# Designing a minibinder for a bacterial RNase III domain

The surface that this binder covers, on a bacterial RNase III domain-containing protein, is formed by several helices and an adjoining loop. It mixes aromatic and aliphatic side chains with polar and charged ones. The binder, 84 residues long, meets it mainly with its second and fourth helices.

Target sequence: MQTEAEVRDLAWVGDAVLGLYAREYILTHPLPGQFSRHELYEQMTSNQFLSGLGEPTRMEAQIGQVYRAEGLQAAFAHIEQQILPLFQKQVQKGMRANRGKK

Starting binder sequence: SDEALLSDREFEEFLEEFLRMAQAEEPDLDKMHAYLQEHLFEMSLSQRRELREMIAKHLPPEQAKDFLKHIRFLEYMEAWFAAQ

Structure prediction before any mutation:
Amino acid sequence: MQTEAEVRDLAWVGDAVLGLYAREYILTHPLPGQFSRHELYEQMTSNQFLSGLGEPTRMEAQIGQVYRAEGLQAAFAHIEQQILPLFQKQVQKGMRANRGKK
Amino acid sequence: SDEALLSDREFEEFLEEFLRMAQAEEPDLDKMHAYLQEHLFEMSLSQRRELREMIAKHLPPEQAKDFLKHIRFLEYMEAWFAAQ
């Protein structure tokens, strides 16, 4: 069982890893005309967005834990395999009606 | 499954609850953002327009700006995933 201090420390590390992931994502994907890089980065890493997926501190602590145990590429894989699919499920839930887009 | 877009009644219930949260003595903005994100993708274009109008009309300007930005971000990501 992890203490609250351990969770905060891991989340502090995980926050930096998520930030790096988001920056790489932005550099490798088309930037929509209404977003600056800064605005998109802020949204991708915000508690507003993360709280819709789970508990932000715990999610960041999990990222930090994977980073410390297995390194950066494993932490990126964790984001892609465990975090992004949560958002994808939310989007797919709304698209399942098999009706034209509105 | 039998999941569908929000009915008019379900959307009205969403609006009532969202506004109730916004009018609390100390609104929990993170919870409101989570609630919005949970349901946005189930809303039609006309429901989303009504939601944006309600936000602009009834929330303090700085809060409204943040929620409208959150909606814009979510719609950007939705379009991106739909194109995959």

All structures and binding outcomes here are computer predictions rather than measurements. Each mutant is made from, and compared with, the best design so far, called the baseline. Substitutions are always in the binder.

## Mutant 1: Phe41Tyr + His70Ser

With Phe41Tyr + His70Ser, predicted affinity decreases. On helix 2, Tyr41 keeps the phenylalanine's contacts with target Phe87, Gln90 and Val91. On helix 4, His70 rests against target Gln48, whereas the smaller serine only grazes target Gln43. The lost packing may be the cost, but so may a hydroxyl placed among nonpolar groups.

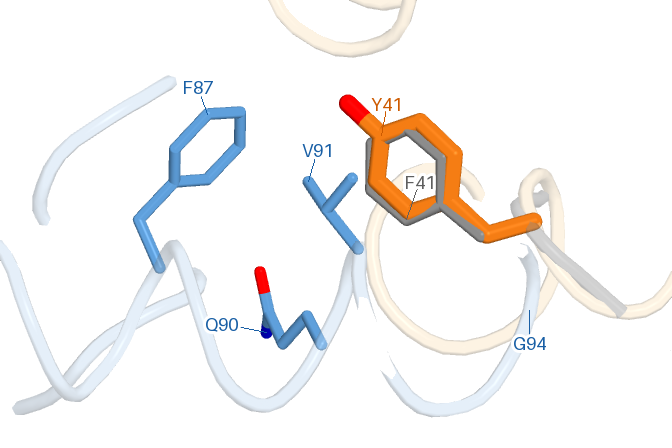
Phe41Tyr beside target Phe87, Gln90 and Val91, with the old side chain in gray, the new one in orange and target residues in blue. In every panel, a dashed line is a polar contact in that particular model; the text counts only contacts that most of the models share.

## Mutant 2: Arg72Leu

Arg72Leu leaves computed binding about the same. Both side chains reach from helix 4 to Phe35 in the target's loop, and leucine also touches target Gln34. The positive charge appears dispensable here, and a hydrophobic replacement brings no evident benefit.

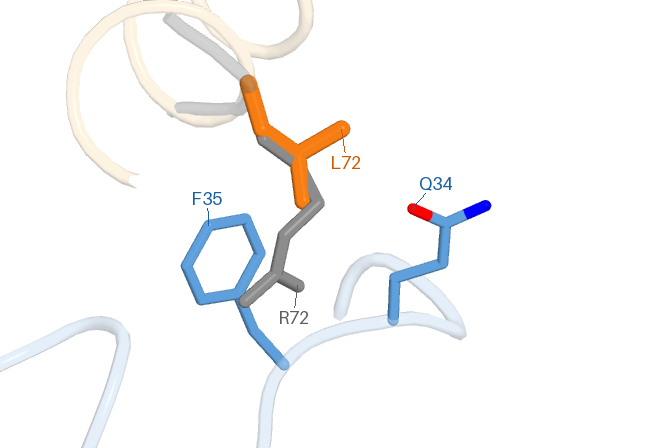
Arg72Leu with target Gln34 and Phe35.

## Mutant 3: Asp30Ala + Ala82Leu

Predicted affinity is essentially unchanged by Asp30Ala + Ala82Leu. Position 30, on helix 2, gives up a backbone hydrogen bond to target Ser51. Near the end of helix 4, leucine settles against target Met95, which alanine scarcely reaches. The effects may cancel, or both may be small.

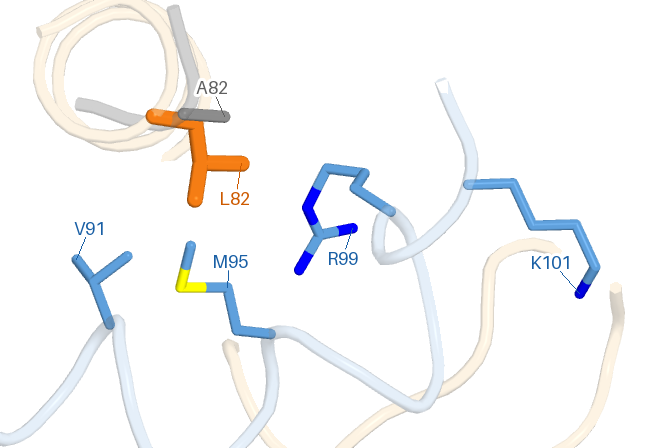
Ala82Leu with target Val91, Met95, Arg99 and Lys101.

## Mutant 4: Leu74Ala + Phe81Met

Leu74Ala + Phe81Met makes computed binding go down. Both positions lie on helix 4. Alanine all but loses the leucine's contact with target Phe87, while Met81 keeps target Phe87 and Gln88 but lets go of Val91. Thinner coverage of this hydrophobic patch is a plausible cause, though either substitution could be responsible.

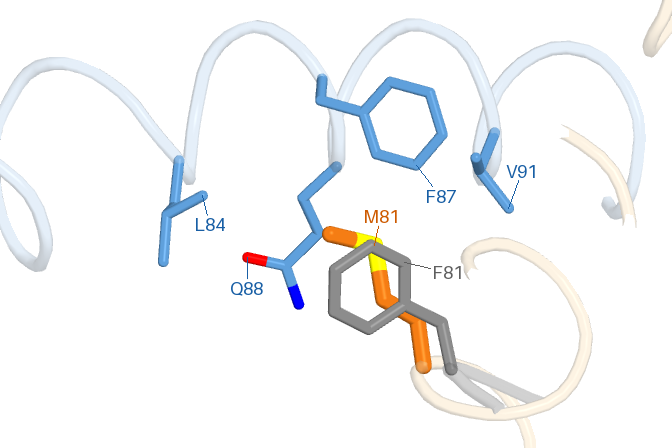
Phe81Met with target Leu84, Phe87, Gln88 and Val91.

## Mutant 5: Phe73Ile

Predicted affinity falls sharply with Phe73Ile. In the baseline, this helix 4 ring sits among target Phe35, Leu40, Gln43, Met44 and Phe49. The mutant yields no reliable model of the complex, so its contacts cannot be read. Isoleucine is hydrophobic too, but it is shorter and branches near the backbone, and probably cannot fill the same pocket.

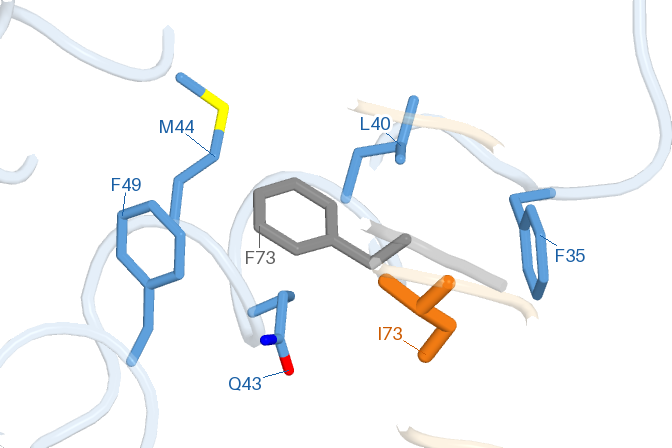
Phe73Ile with target Phe35, Leu40, Gln43, Met44 and Phe49.

## Mutant 6: Asp30Asn + His70Phe

With Asp30Asn + His70Phe, predicted affinity increases. Phe70 retains the histidine's contact with target Gln48 and adds target Phe49, which binder Leu74 now also meets. Asn30 loses the backbone hydrogen bond to target Ser51. Elsewhere, binder Lys69 trades target Gln43 for a salt bridge with Glu39.

Aromatic packing against Phe49 is an attractive explanation, but removing the charge at position 30 could also contribute. Both substitutions enter the baseline.

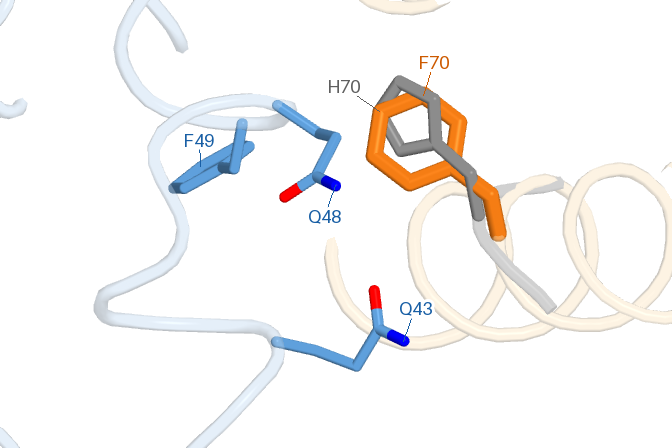
His70Phe with target Gln43, Gln48 and Phe49.

## Mutant 7: Trp80Gln

Computed binding goes up with Trp80Gln. The tryptophan, late in helix 4, lies against target Tyr25 and forms a hydrogen bond with it. Glutamine keeps the contact without that bond, and binder Arg72 gains target Gln34. These contacts do not readily explain the gain, although a smaller polar group may fit this edge more easily. Gln80 is carried forward.

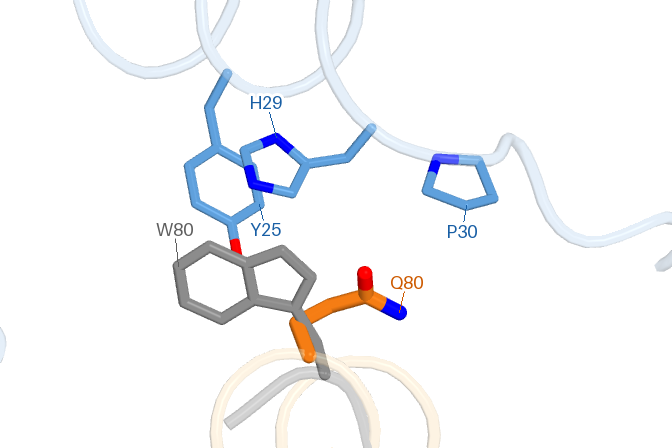
Trp80Gln with target Tyr25, His29 and Pro30.

## Mutant 8: Leu5Ile

Leu5Ile has no appreciable effect on predicted affinity. Leu5, in the binder's N-terminal loop, touches target Gly94 and Ala97. Isoleucine lies further along the same helix, against Ala97, Asn98 and Lys101, while binder Gln80 loses target Tyr25. The loop seems to accommodate either isomer, and leucine stays.

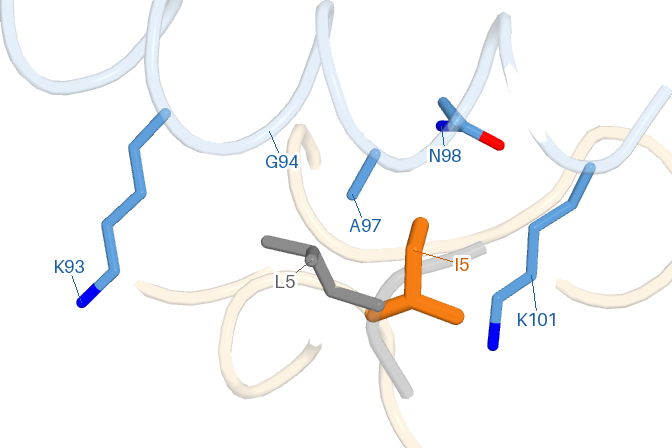
Leu5Ile with target Gly94, Ala97, Asn98 and Lys101.

## Mutant 9: Ser1Asn

Computed binding holds steady with Ser1Asn. Serine and asparagine alike only brush target Asn98. Exchanging small polar residues at a chain end, with so little contact, would be expected to matter little.

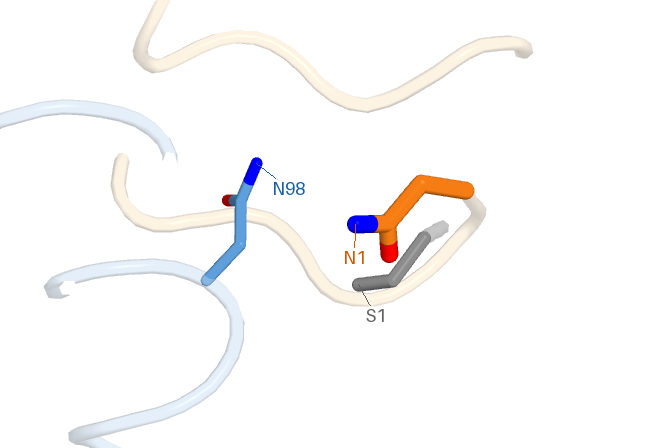
Ser1Asn with target Asn98.

## Mutant 10: His33Tyr + Arg72Ser

Predicted affinity is higher for His33Tyr + Arg72Ser. On helix 2, tyrosine takes over the histidine's contact with target Gln48. Ser72 keeps target Phe35 but no longer reaches Gln34. The larger ring may cover the glutamine better, although no new partner appears and the gain cannot be assigned to either substitution. Both join the baseline.

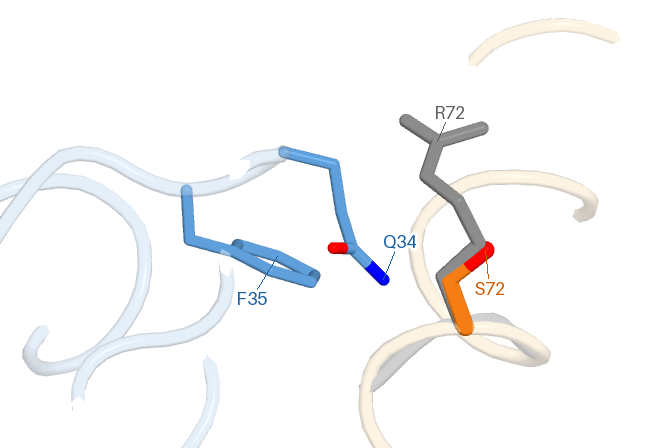
Arg72Ser with target Gln34 and Phe35.

## Mutant 11: Phe41Ala + Tyr76Gln

Phe41Ala + Tyr76Gln brings a large decrease in predicted affinity, and the complex can no longer be modelled with confidence. In the baseline, Phe41 covers target Phe87, Gln90 and Val91. Tyr76, on helix 4, lies against target Pro32 and Leu40 and forms a hydrogen bond to the backbone of Pro30. Rings are removed from two separate patches at once, and either loss might be enough.

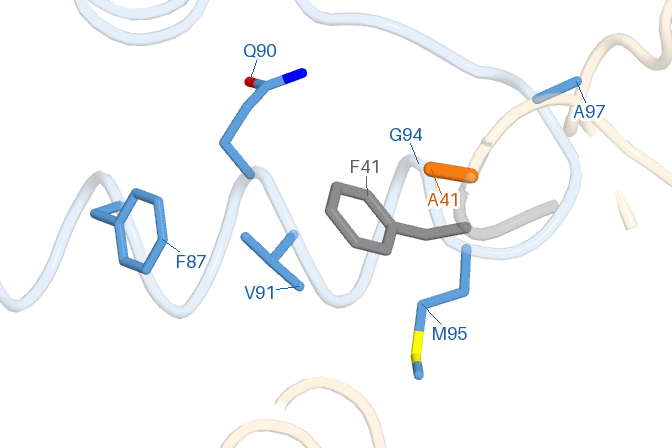
Phe41Ala with target Phe87, Gln90 and Val91.

## Mutant 12: Tyr33Arg + Glu42Phe

Computed binding goes down steeply with Tyr33Arg + Glu42Phe. Arg33 still meets target Gln48, but neighbouring binder Phe70 loses both Gln48 and Phe49. On helix 2, Phe42 replaces the glutamate's salt bridge to target Lys93 with packing against Lys93, Gly94 and Ala97. The damage could come from the broken charge pair, the disturbance around Gln48, or both.

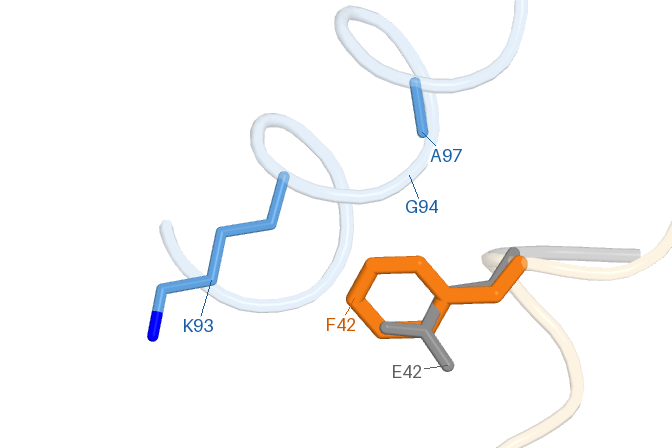
Glu42Phe with target Lys93, Gly94 and Ala97.

## Mutant 13: Leu74Tyr + Gln80Lys

For Leu74Tyr + Gln80Lys, predicted affinity is much lower. Tyr74 meets target Phe87 in place of the leucine's partner, Phe49, while Lys80 stays against target Tyr25. The whole binder shifts: its Gln37 loses a hydrogen bond to target Gln90, and its Phe41 leaves target Phe87. Crowding by the tyrosine could explain this, though the new charge is not ruled out.

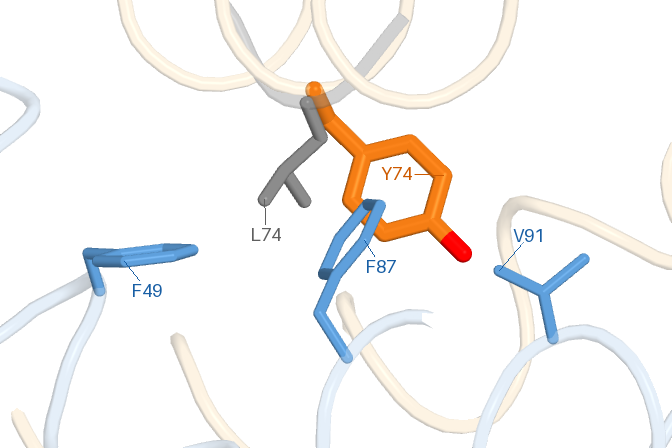
Leu74Tyr with target Phe49, Phe87 and Val91.

## Mutant 14: Tyr33Gln

Tyr33Gln decreases predicted affinity greatly. Glutamine still touches target Gln48, so the identity of the partner does not explain the result. A flat, rigid ring may offer that residue a better surface than a flexible polar chain does. This single substitution shows that position 33 matters in the model, and suggests that Arg33 contributes to the loss in mutant 12.

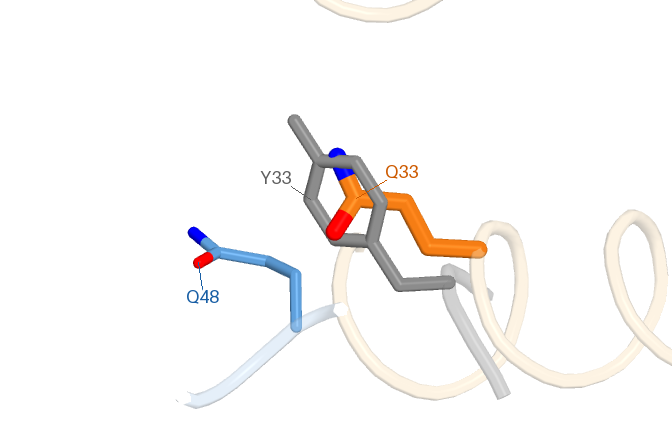
Tyr33Gln with target Gln48.

## Mutant 15: Leu5Arg + Phe70Val

Computed binding goes down with Leu5Arg + Phe70Val. Arg5 leaves target Gly94 and only skims Ala97 and Arg99, in a positively charged stretch that may repel it. Val70 makes marginal contact with target Gln43 and Gln48 and misses Phe49. As in mutant 1, a small residue at position 70 accompanies a loss, but again it is not the only change.

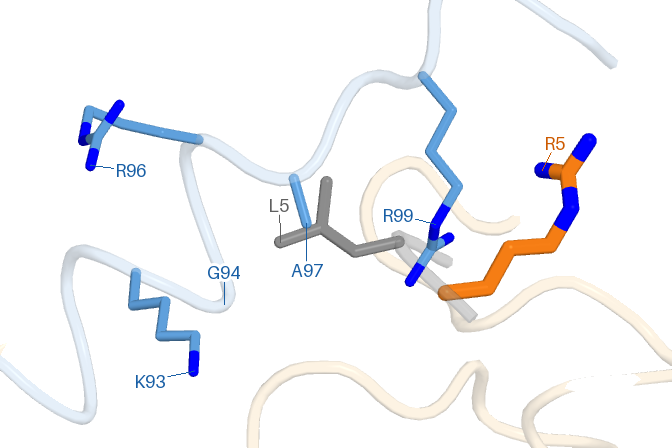
Leu5Arg with target Gly94, Arg96, Ala97 and Arg99.

## Mutant 16: Lys69Met + Phe73Met

Predicted affinity is lower with Lys69Met + Phe73Met. On helix 4, Met69 stays against target Phe35 and Glu39 but cannot form the lysine's salt bridge. Met73 keeps target Leu40, Gln43, Met44 and Phe49 while losing Phe35, and binder Tyr76 loses its hydrogen bond to the target's loop. The decline is milder than with Phe73Ile, perhaps because a long, flexible chain fills the pocket better.

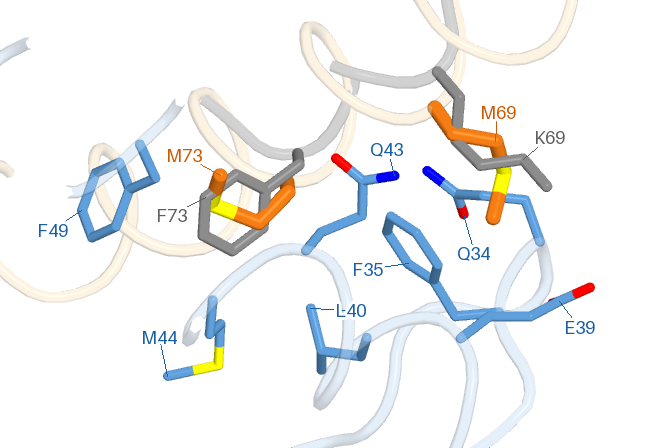
Lys69Met and Phe73Met with target Phe35, Glu39, Leu40, Met44 and Phe49.

## Mutant 17: Tyr33Arg + Phe81Leu

Tyr33Arg + Phe81Leu sends computed binding far down. Arg33 remains against target Gln48, and Leu81 keeps target Phe87 and Gln88 while exchanging Leu84 for Val91. These modest changes hardly account for the drop. Every replacement of Tyr33 accompanies a large loss, which makes the missing ring the likelier cause and leaves the effect of Leu81 uncertain.

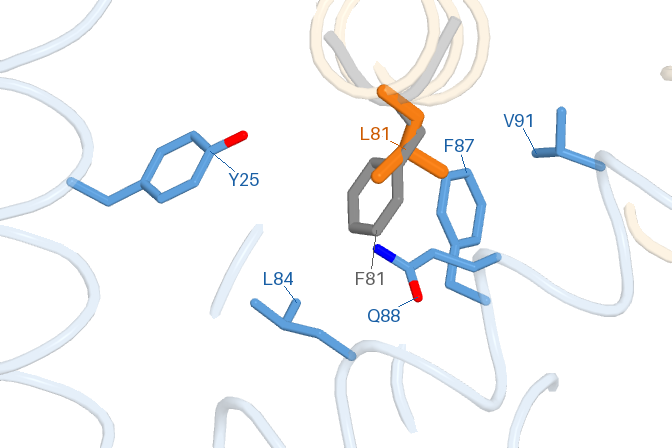
Phe81Leu with target Leu84, Phe87, Gln88 and Val91.

## Mutant 18: Leu74Tyr

On its own, Leu74Tyr makes predicted affinity much lower. Position 74 again switches from target Phe49 to Phe87. Binder Gln37 again loses its hydrogen bond to target Gln90, this time bonding to the backbone of Gln48 instead. The large loss in mutant 13 therefore does not require Lys80. Tyrosine is probably too bulky or too polar for the space between the target's two rings.

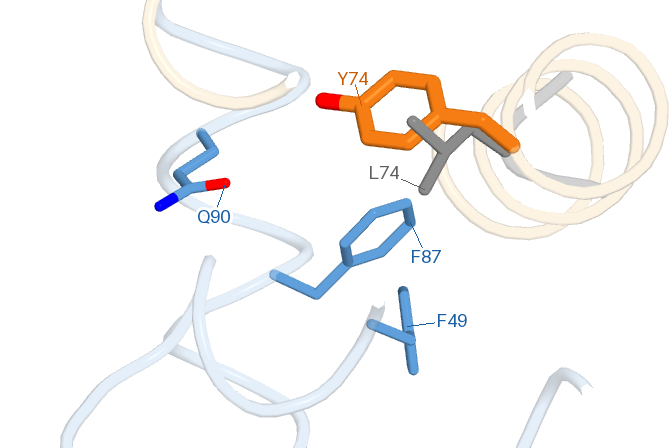
Leu74Tyr with target Phe49, Phe87 and Gln90.

## Mutant 19: Glu42Ile + Phe73Ile

Predicted affinity decreases markedly with Glu42Ile + Phe73Ile. Ile42 touches target Lys93 but cannot pair with its charge. Ile73 keeps target Phe35, Leu40 and Gln43 yet falls short of Met44 and Phe49, supporting the idea that it underfills the pocket. Since Phe73Ile alone causes a large loss in mutant 5, the cost of breaking the salt bridge remains unclear.

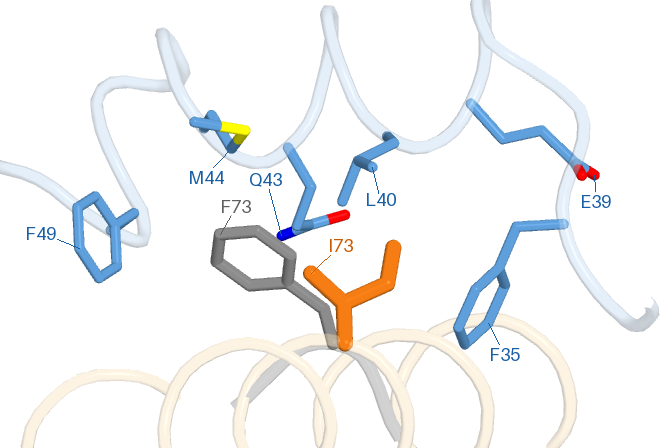
Phe73Ile with target Phe35, Leu40, Gln43, Met44 and Phe49.

## The resulting design

The best design is mutant 10, which differs from the start by Asp30Asn + His33Tyr + His70Phe + Arg72Ser + Trp80Gln. Its predicted affinity is much higher than the starting binder's, and its interface is modelled with confidence.

Final binder sequence: SDEALLSDREFEEFLEEFLRMAQAEEPDLNKMYAYLQEHLFEMSLSQRRELREMIAKHLPPEQAKDFLKFISFLEYMEAQFAAQ

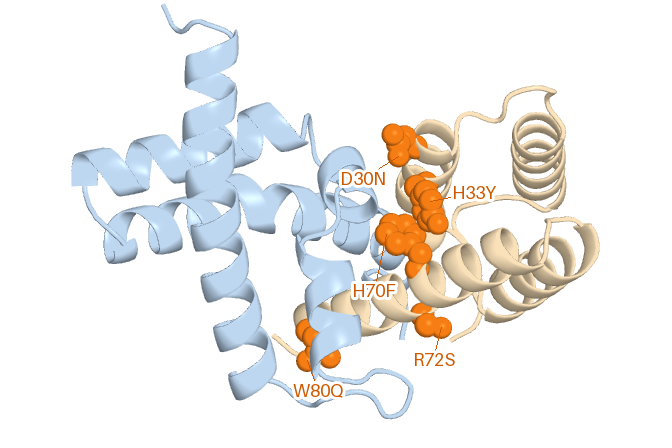
The whole final complex, with the target in pale blue, the binder in pale orange and side chains that differ from the start as orange spheres.

## What this target wants from a binder

The predictions favor a hydrophobic centre whose side chains are matched in shape to the target. Single substitutions give the firmest evidence for three binder positions: phenylalanine at 73, in the pocket lined by target Phe35, Leu40, Met44 and Phe49; leucine at 74, against target Phe49; and tyrosine at 33, against target Gln48.

Paired substitutions give more tentative support to binder Phe70 over target Gln48 and Phe49, Phe41 and Phe81 around target Phe87, and Tyr76 against the target's loop. The favored design also has salt bridges from binder Glu42 to target Lys93 and from binder Lys69 to target Glu39, plus a hydrogen bond from binder Gln37 to target Gln90, although none is tested alone.

The edges appear more forgiving. Binder positions 1, 5 and 72 accept some substitutions with little change in computed binding, and glutamine is preferred to tryptophan at 80. The predictions argue against isoleucine at 73, tyrosine at 74, flexible polar chains at 33 and, less certainly, small residues at 41 and 70.